# Interface mutations in a minibinder against a DUF3768 domain-containing protein

Target, a DUF3768 domain-containing protein from Alphaproteobacteria: METQGRADPQARIRQLNDQFRKLGIGNGSTMITPGIMEKGHVFMMAALLAVRTFNDFTNGNDPYGEHDFGAFTMGGERLFFKLDYYDHSLQAHSPNAADAAVTHRVLTIMLASEY

Starting minibinder, 66 residues: MNFKILPAAFRKYGDNKYLFALSPDGKLLAFEAKDIKDSDSKPIPDSNFSEEEIKEVREELEKYIQ

This is the structural model for those sequences.
């Protein structure tokens, strides 16, 4: 219900997630699945742009406000994106997803049918 | 803007689902693929998979390397 002070980790995580997804700012990687790649370069670039501009977050689909998942329809396909947080070696979870200096973000873009 | 794009594919082995990705240096990365709205997928070591599973997914992902 209520967050405490200026050190709200979920709000910071949302900010970092948005910076990476929308602007490419921060340390991270984007993963794209064969269902998207097989539709060709134009579809893939449109999917990347759609993910970058996505803002349809609601309490139902984003209850913690982290902006780490979204779903949309494009070109007759249902797509998902998801953010996950790792250490820089990609061998463990991030020590602190609210700290950009220790986090590698992974943005995965897929067809819903591929999940 | 600063991002890297990797080909990646989901596979289901038994009751567990995984995401594999192929890094630019040819390393196969693997992660748990739990509920899509859960916050954290764990990285999984290659030793958790058979040689046949690794070979199959690597060959699929190599189609998309340029």
């Amino acid at each position: 219900m209520e967050t405490q002070g200026r050190a709200d980790p979920q709000a910071r995580i949302r900010q970092l997630n948005d910076q990476f997804r929308k602007l490419g700012i921060g340390n991270g990687s984007t993963m794209i699945t064969p269902g998207i790649m097989e539709k060709g370069h134009v579809f893939m670039m449109a999917a990347l742009l759609a993910v970058r501009t996505f803002n349809d977050f609601t309490n139902g689909n984003d209850p913690y406000g982290e902006h780490d998942f979204g779903a949309f329809t494009m070109g007759g396909e249902r797509l998902f994106f998801k953010l996950d947080y790792y250490d820089h070696s990609l061998q463990a979870h991030s020590p602190n997803a609210a700290d950009a200096a220790v986090t590698h973000r992974v943005l995965t873009i897929m067809l819903a049918s591929e999940y | 803007m600063n991002f890297k794009i990797l080909p990646a594919a989901f596979r289901k082995y038994g009751d567990n689902k995984y995401l594999f990705a192929l890094s630019p240096d040819g390393k196969l990365l693997a992660f748990e693929a739990k509920d899509i709205k859960d916050s954290d997928s764990k990285p999984i070591p290659d030793s958790n998979f058979s040689e046949e599973e690794i070979k199959e997914v690597r060959e699929e992902l190599e189609k998309y390397i340029q």

At the site, the binder's first strand pairs with target Thr30 and Ile32 through backbone hydrogen bonds. Its sheet covers target Met31, Thr108 and Met110, a long loop runs across target Phe69, Lys82, Tyr86 and Tyr115, and its helix meets target Pro34, Met37 and Glu38.

All structures and binding changes here are computed, not measured. Each mutant is compared with the baseline, the best design up to that point. Residues belong to the binder unless labelled as the target's.

## 1. Ala8Glu, Phe10Val, Ile36Asn

These mutations are predicted to destabilize the complex severely, and are discarded. In the baseline, Ala8 lies against target Met31, Phe10 against target Thr33, Met110 and Tyr115, and Ile36 in a pocket of target Phe69, Phe80, Lys82, Met110 and Tyr115. The mutant cannot be placed reliably. Added polarity and lost bulk may both suit this largely nonpolar surface poorly.

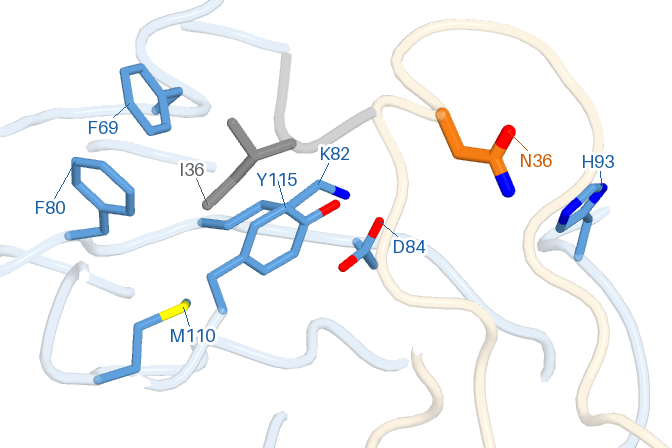
Ile36Asn, overlaid on the baseline pose near target Phe69, Phe80, Lys82 and Tyr115, with the old side chain gray, the new one orange and target residues blue. Throughout, dashed lines are the polar contacts of just the one model drawn; the discussion ignores those that don't recur across predictions.

## 2. Lys4Arg, Phe10Leu, Lys17Arg

Relative to the baseline, predicted affinity is greatly lowered, and the mutant is dropped. Its binding geometry is uncertain. Both arginines preserve charge, so suspicion falls on the lost Phe10 ring, although replacing Lys17 could also disturb its packing and hydrogen bond with target Tyr115.

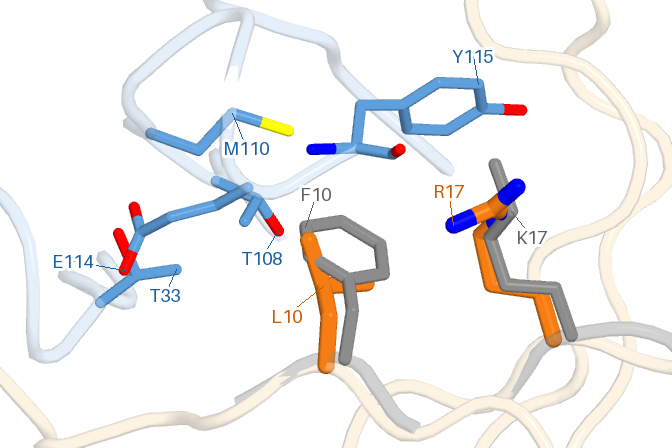
Phe10Leu and Lys17Arg beside target Thr33, Met110 and Tyr115.

## 3. Leu6Tyr, Ser39Asp, Tyr64Phe

This mutant is predicted to bind worse and is not kept. Tyr6 preserves the strand pairing and adds contact with target Ser29, while Asp39 loses the serine's marginal contact with target Lys82 and Asp84. Phe64 still rests on the target helix but cannot hydrogen-bond to target Glu38, and Ile36 loses contact with target Met110. The missing hydroxyl or repulsion from target Asp84 could contribute.

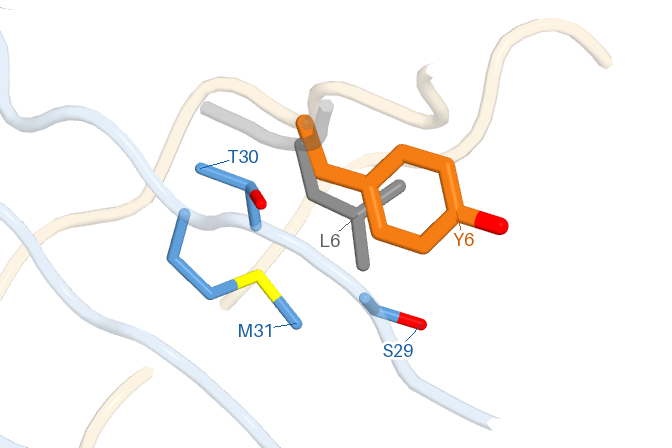
Leu6Tyr beside target Ser29, Thr30 and Met31.

## 4. Lys4Asn, Tyr13Phe, Glu62Lys

When these mutations are introduced, the modelled complex is tighter, and the mutant becomes the baseline. Asn4 makes the same backbone hydrogen bond with target Thr30 as the lysine, and positions 13 and 62 have no persistent target contact before or after. The contacts do not explain the gain.

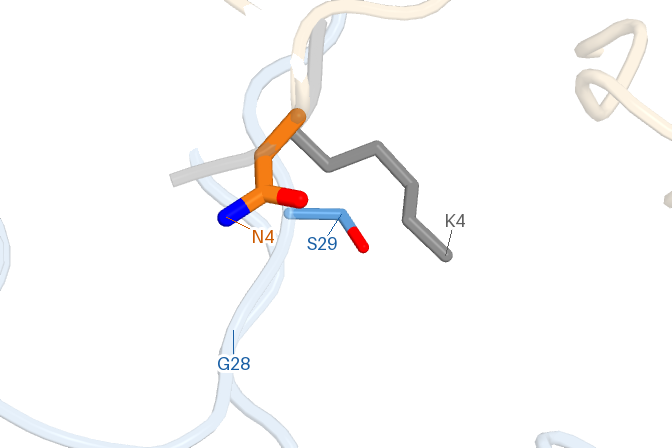
Lys4Asn near target Gly28 and Ser29.

## 5. Lys34Val, Asp35Tyr, Ile36Glu

The predicted effect is to weaken binding greatly, so the baseline stands. All three positions disengage from the target, removing the Ile36 packing and the backbone hydrogen bonds from positions 34 and 36 to target Tyr115. The Asp38 backbone also loses its bond to target Lys82. The cost of burying a carboxylate at position 36 is a plausible cause, though not an isolated one.

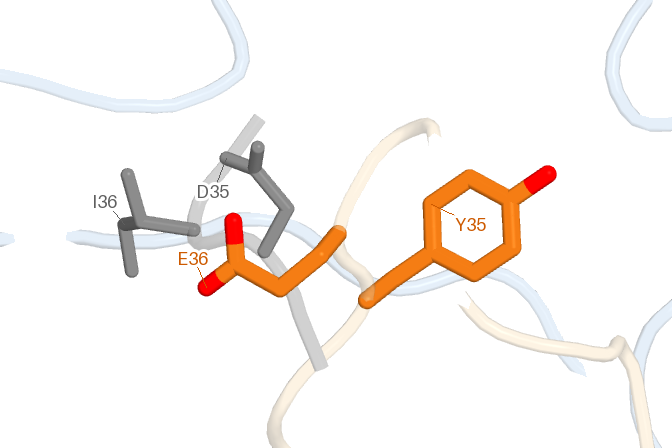
Ile36Glu and Asp35Tyr, with the baseline binder overlaid on the mutant pose.

## 6. Phe31Ile

After Phe31Ile, the binder is expected to bind far more loosely, and phenylalanine is retained. Its ring spans target Met31 and Tyr86, whereas isoleucine reaches only the tyrosine. A new hydrogen bond from the Asp40 backbone to target His93 does not compensate. This single mutation suggests that packing of the ring against the methionine matters.

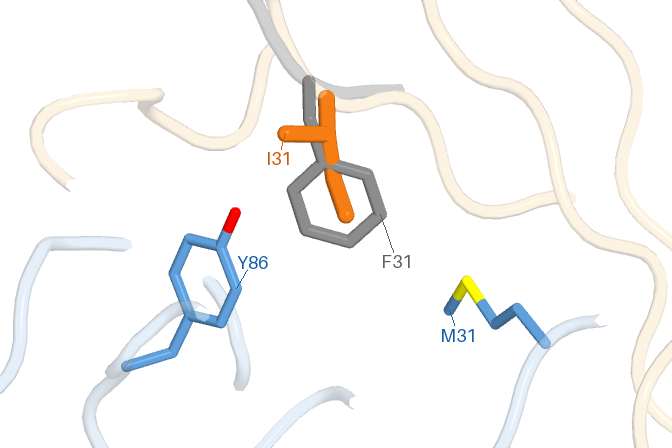
Phe31Ile with target Met31 and Tyr86.

## 7. Ile5Gln, Phe10Trp, Phe31Val

The computed outcome is a strongly destabilized complex, and the mutant is rejected. No dependable geometry emerges. Glutamine puts a polar group where Ile5 meets target Thr30, Ile32 and Leu48, tryptophan may be too large for the Phe10 site, and valine removes the Phe31 ring. Any of these could be responsible.

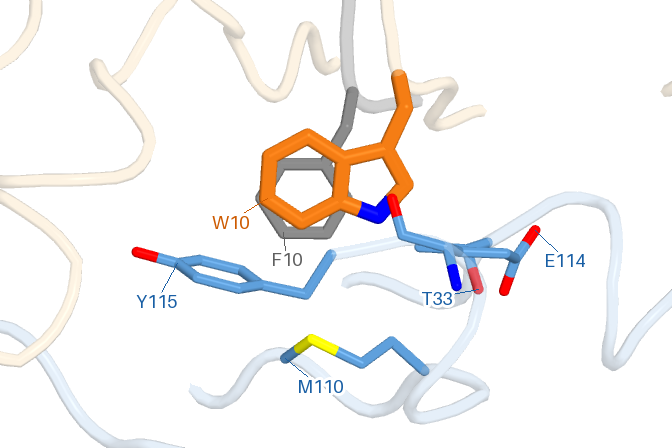
Phe10Trp, overlaid on the baseline pose, with target Thr33, Met110, Glu114 and Tyr115.

## 8. Phe10Leu, Leu29Glu, Asp35Ile

Predicted affinity falls far below that of the baseline, which stays in place. The mutant's position on the target is unresolved. It lacks the Phe10 ring, carries an acid where Leu29 meets target Leu90, and replaces an aspartate that only grazes target Tyr115. These effects cannot be separated.

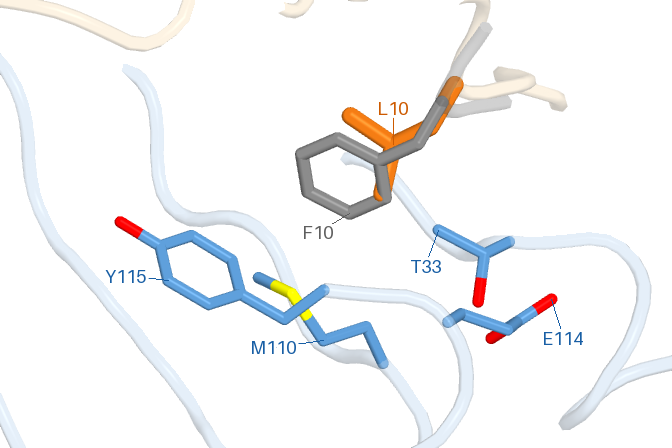
Phe10Leu with target Thr33, Met110, Glu114 and Tyr115.

## 9. Leu29Arg, Ile44Val, Ile65Leu

This mutant is predicted to bind better, and all three mutations are carried forward. Arg29 maintains the contact with target Leu90, probably through the aliphatic part of its side chain. Positions 44 and 65 remain off the interface, while Phe3 gains contact with target Gly24. No single mutation can be credited.

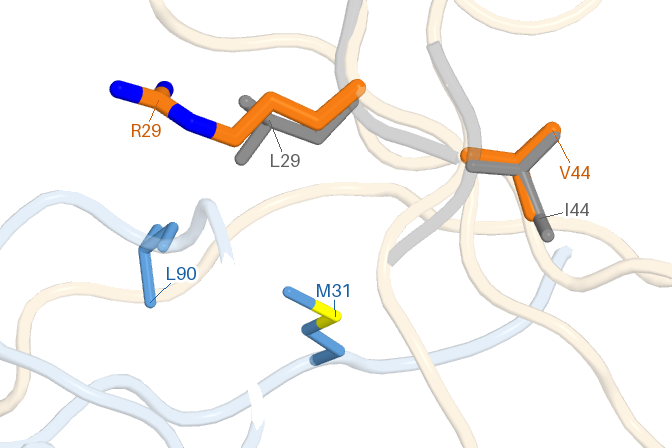
Leu29Arg and Ile44Val, shown with target Met31 and Leu90.

## 10. Asp15Glu

With Asp15Glu introduced, the modelled complex is about as tight as before, and the baseline is unchanged. Neither acid engages the target steadily from this loop. A hydrogen bond appears between Arg29 and the backbone of target Ser89, without evident benefit.

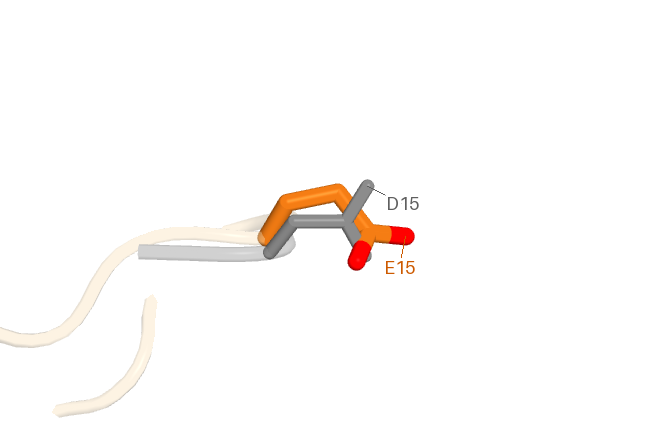
Asp15Glu, with no target residue near enough to draw.

## 11. Phe10Ile, Phe31Ala, Lys34Thr

Together these mutations weaken predicted binding sharply, and none is kept. Ile10 exchanges contact with target Thr33 for target Glu114, Ala31 loses target Met31, and Thr34 retains the backbone bond to target Tyr115. Phe3 and Ala9 also lose packing. Ser39 gains hydrogen bonds to target Asp68 and Leu83, but these apparently cannot replace the aromatic contacts.

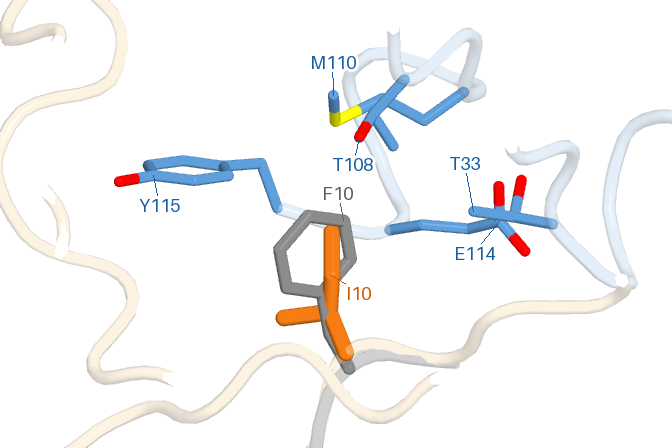
Phe10Ile with target Thr33, Met110, Glu114 and Tyr115.

## 12. Asp46Leu

After Asp46Leu, the binder is expected to bind more tightly, and this mutant becomes the baseline. Neither residue makes lasting contact with the target, and Phe3 no longer touches target Gly24. The contacts offer no explanation, though an indirect effect on the loop is possible.

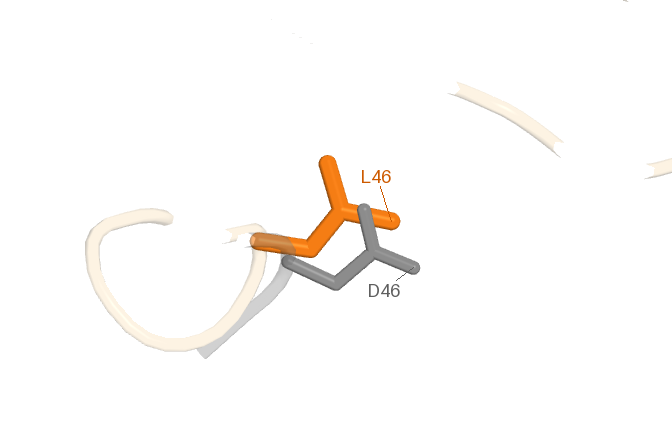
Asp46Leu, with no target residue within drawing range.

## 13. Asp35Val

Asp35Val is predicted to destabilize the complex greatly and is discarded. Both residues only brush target Lys82 and Tyr115. Ile5 loses contact with target Thr30, while Asp40 and Ser41 gain contacts with target His93 and Tyr86, respectively. These shifts hardly account for so large a loss. Aspartate may support a loop shape that a bulky nonpolar residue disfavors.

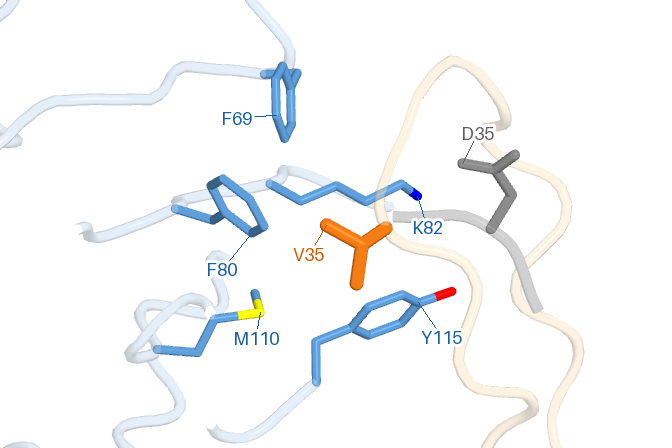
Asp35Val, with the baseline binder overlaid on the mutant pose, near target Phe69, Lys82 and Tyr115.

## 14. Leu6Ile, Ile36Val, Asp40Asn

Relative to the baseline, predicted affinity is essentially unchanged, and the mutant is not adopted. Ile6 keeps the leucine's contacts, and Val36 stays in the pocket but no longer reaches target Phe80. The Asn40 backbone bonds to target His93. Other gains, including Phe3 against target Met45, may balance losses at target Thr30 and Thr108. In this combination, the pocket seems to tolerate a smaller hydrophobic residue.

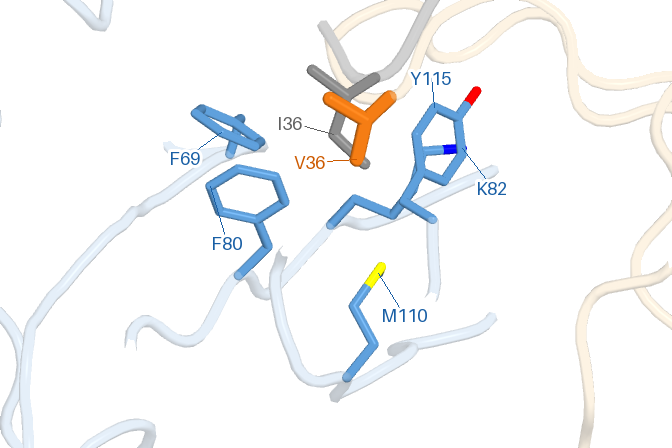
Ile36Val with target Phe69, Phe80, Lys82, Met110 and Tyr115.

## 15. Phe10Ile, Leu19Met, Ser41Pro

When these mutations are introduced, the modelled complex is much weaker, and the baseline holds. Ile10 keeps target Tyr115 but loses target Thr33 and Met110, while Met19 still meets target Thr108. Pro41 engages target Asp84 and Tyr86, yet Ser39 loses its contacts and Ile36 its backbone bond to target Tyr115. Both poorer filling at position 10 and a rearranged loop may contribute.

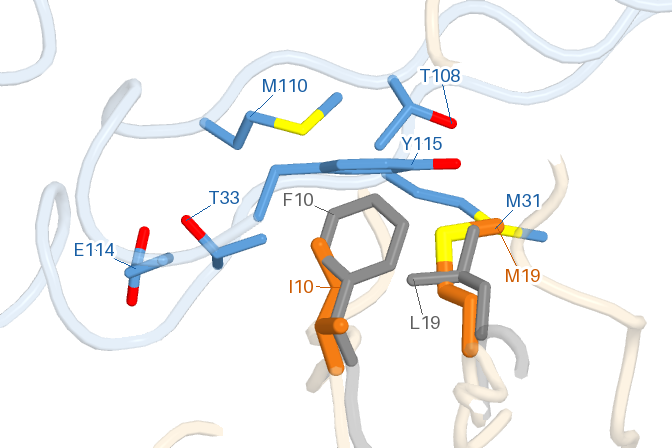
Phe10Ile and Leu19Met with target Thr33, Thr108, Met110 and Tyr115.

## 16. Leu19Asp, Phe31Met, Asp40Ser

The computed effect is to weaken binding greatly, and the mutant is set aside. It has no reliable placement on the target. Asp19 would probably bury a charge against target Thr108, and methionine removes the Phe31 ring. Asp40 only skims target His93 in the baseline, so its replacement seems a less likely cause.

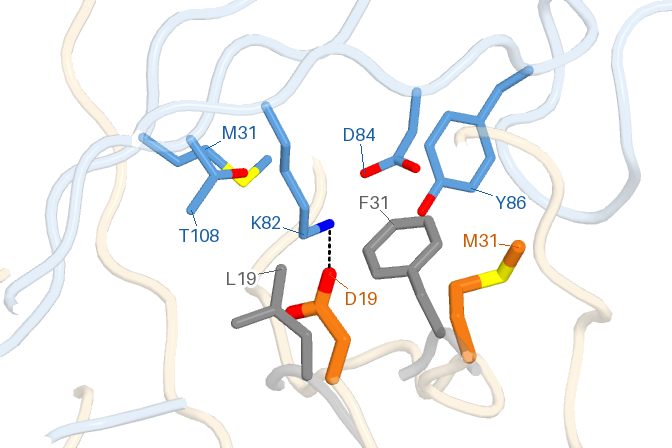
Leu19Asp and Phe31Met with target Met31, Tyr86 and Thr108.

## Final design and what the target favors

The best design is mutant 12, which carries Lys4Asn, Tyr13Phe, Leu29Arg, Ile44Val, Asp46Leu, Glu62Lys and Ile65Leu. It is predicted to bind far better than the starting design, with a confidently modelled interface.

Final sequence: MNFNILPAAFRKFGDNKYLFALSPDGKLRAFEAKDIKDSDSKPVPLSNFSEEEIKEVREELKKYLQ

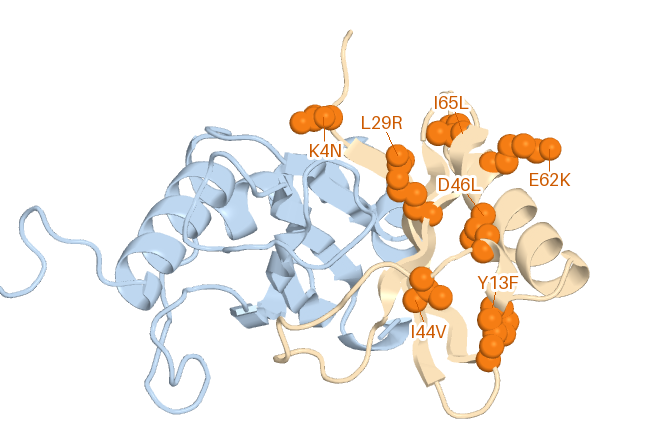
The final complex, with the target pale blue, the binder pale orange and side chains that differ from the start as orange spheres.

The predictions favor preserving the interface core, since the gains come from peripheral mutations that the contacts explain poorly. In that core, binder residues 4 to 8 pair with the target strand, Phe31 bridges target Met31 and Tyr86, and Phe10 sits against target Thr33, Met110 and Tyr115. Phenylalanine is favored at both positions: every mutant replacing either fares far worse, although only position 31 is tested alone. Position 36 appears to need a branched hydrophobic residue, isoleucine or valine, in the pocket by target Phe69. Position 29 accepts leucine or arginine against target Leu90, and weaker evidence supports keeping the Tyr64 hydroxyl for target Glu38.

The predictions disfavor hydrophobic replacements for Asp35, despite its slight contact with the target. On the evidence of combined mutations only, they also argue against polar or acidic side chains at the packing positions 5, 8, 19 and 36.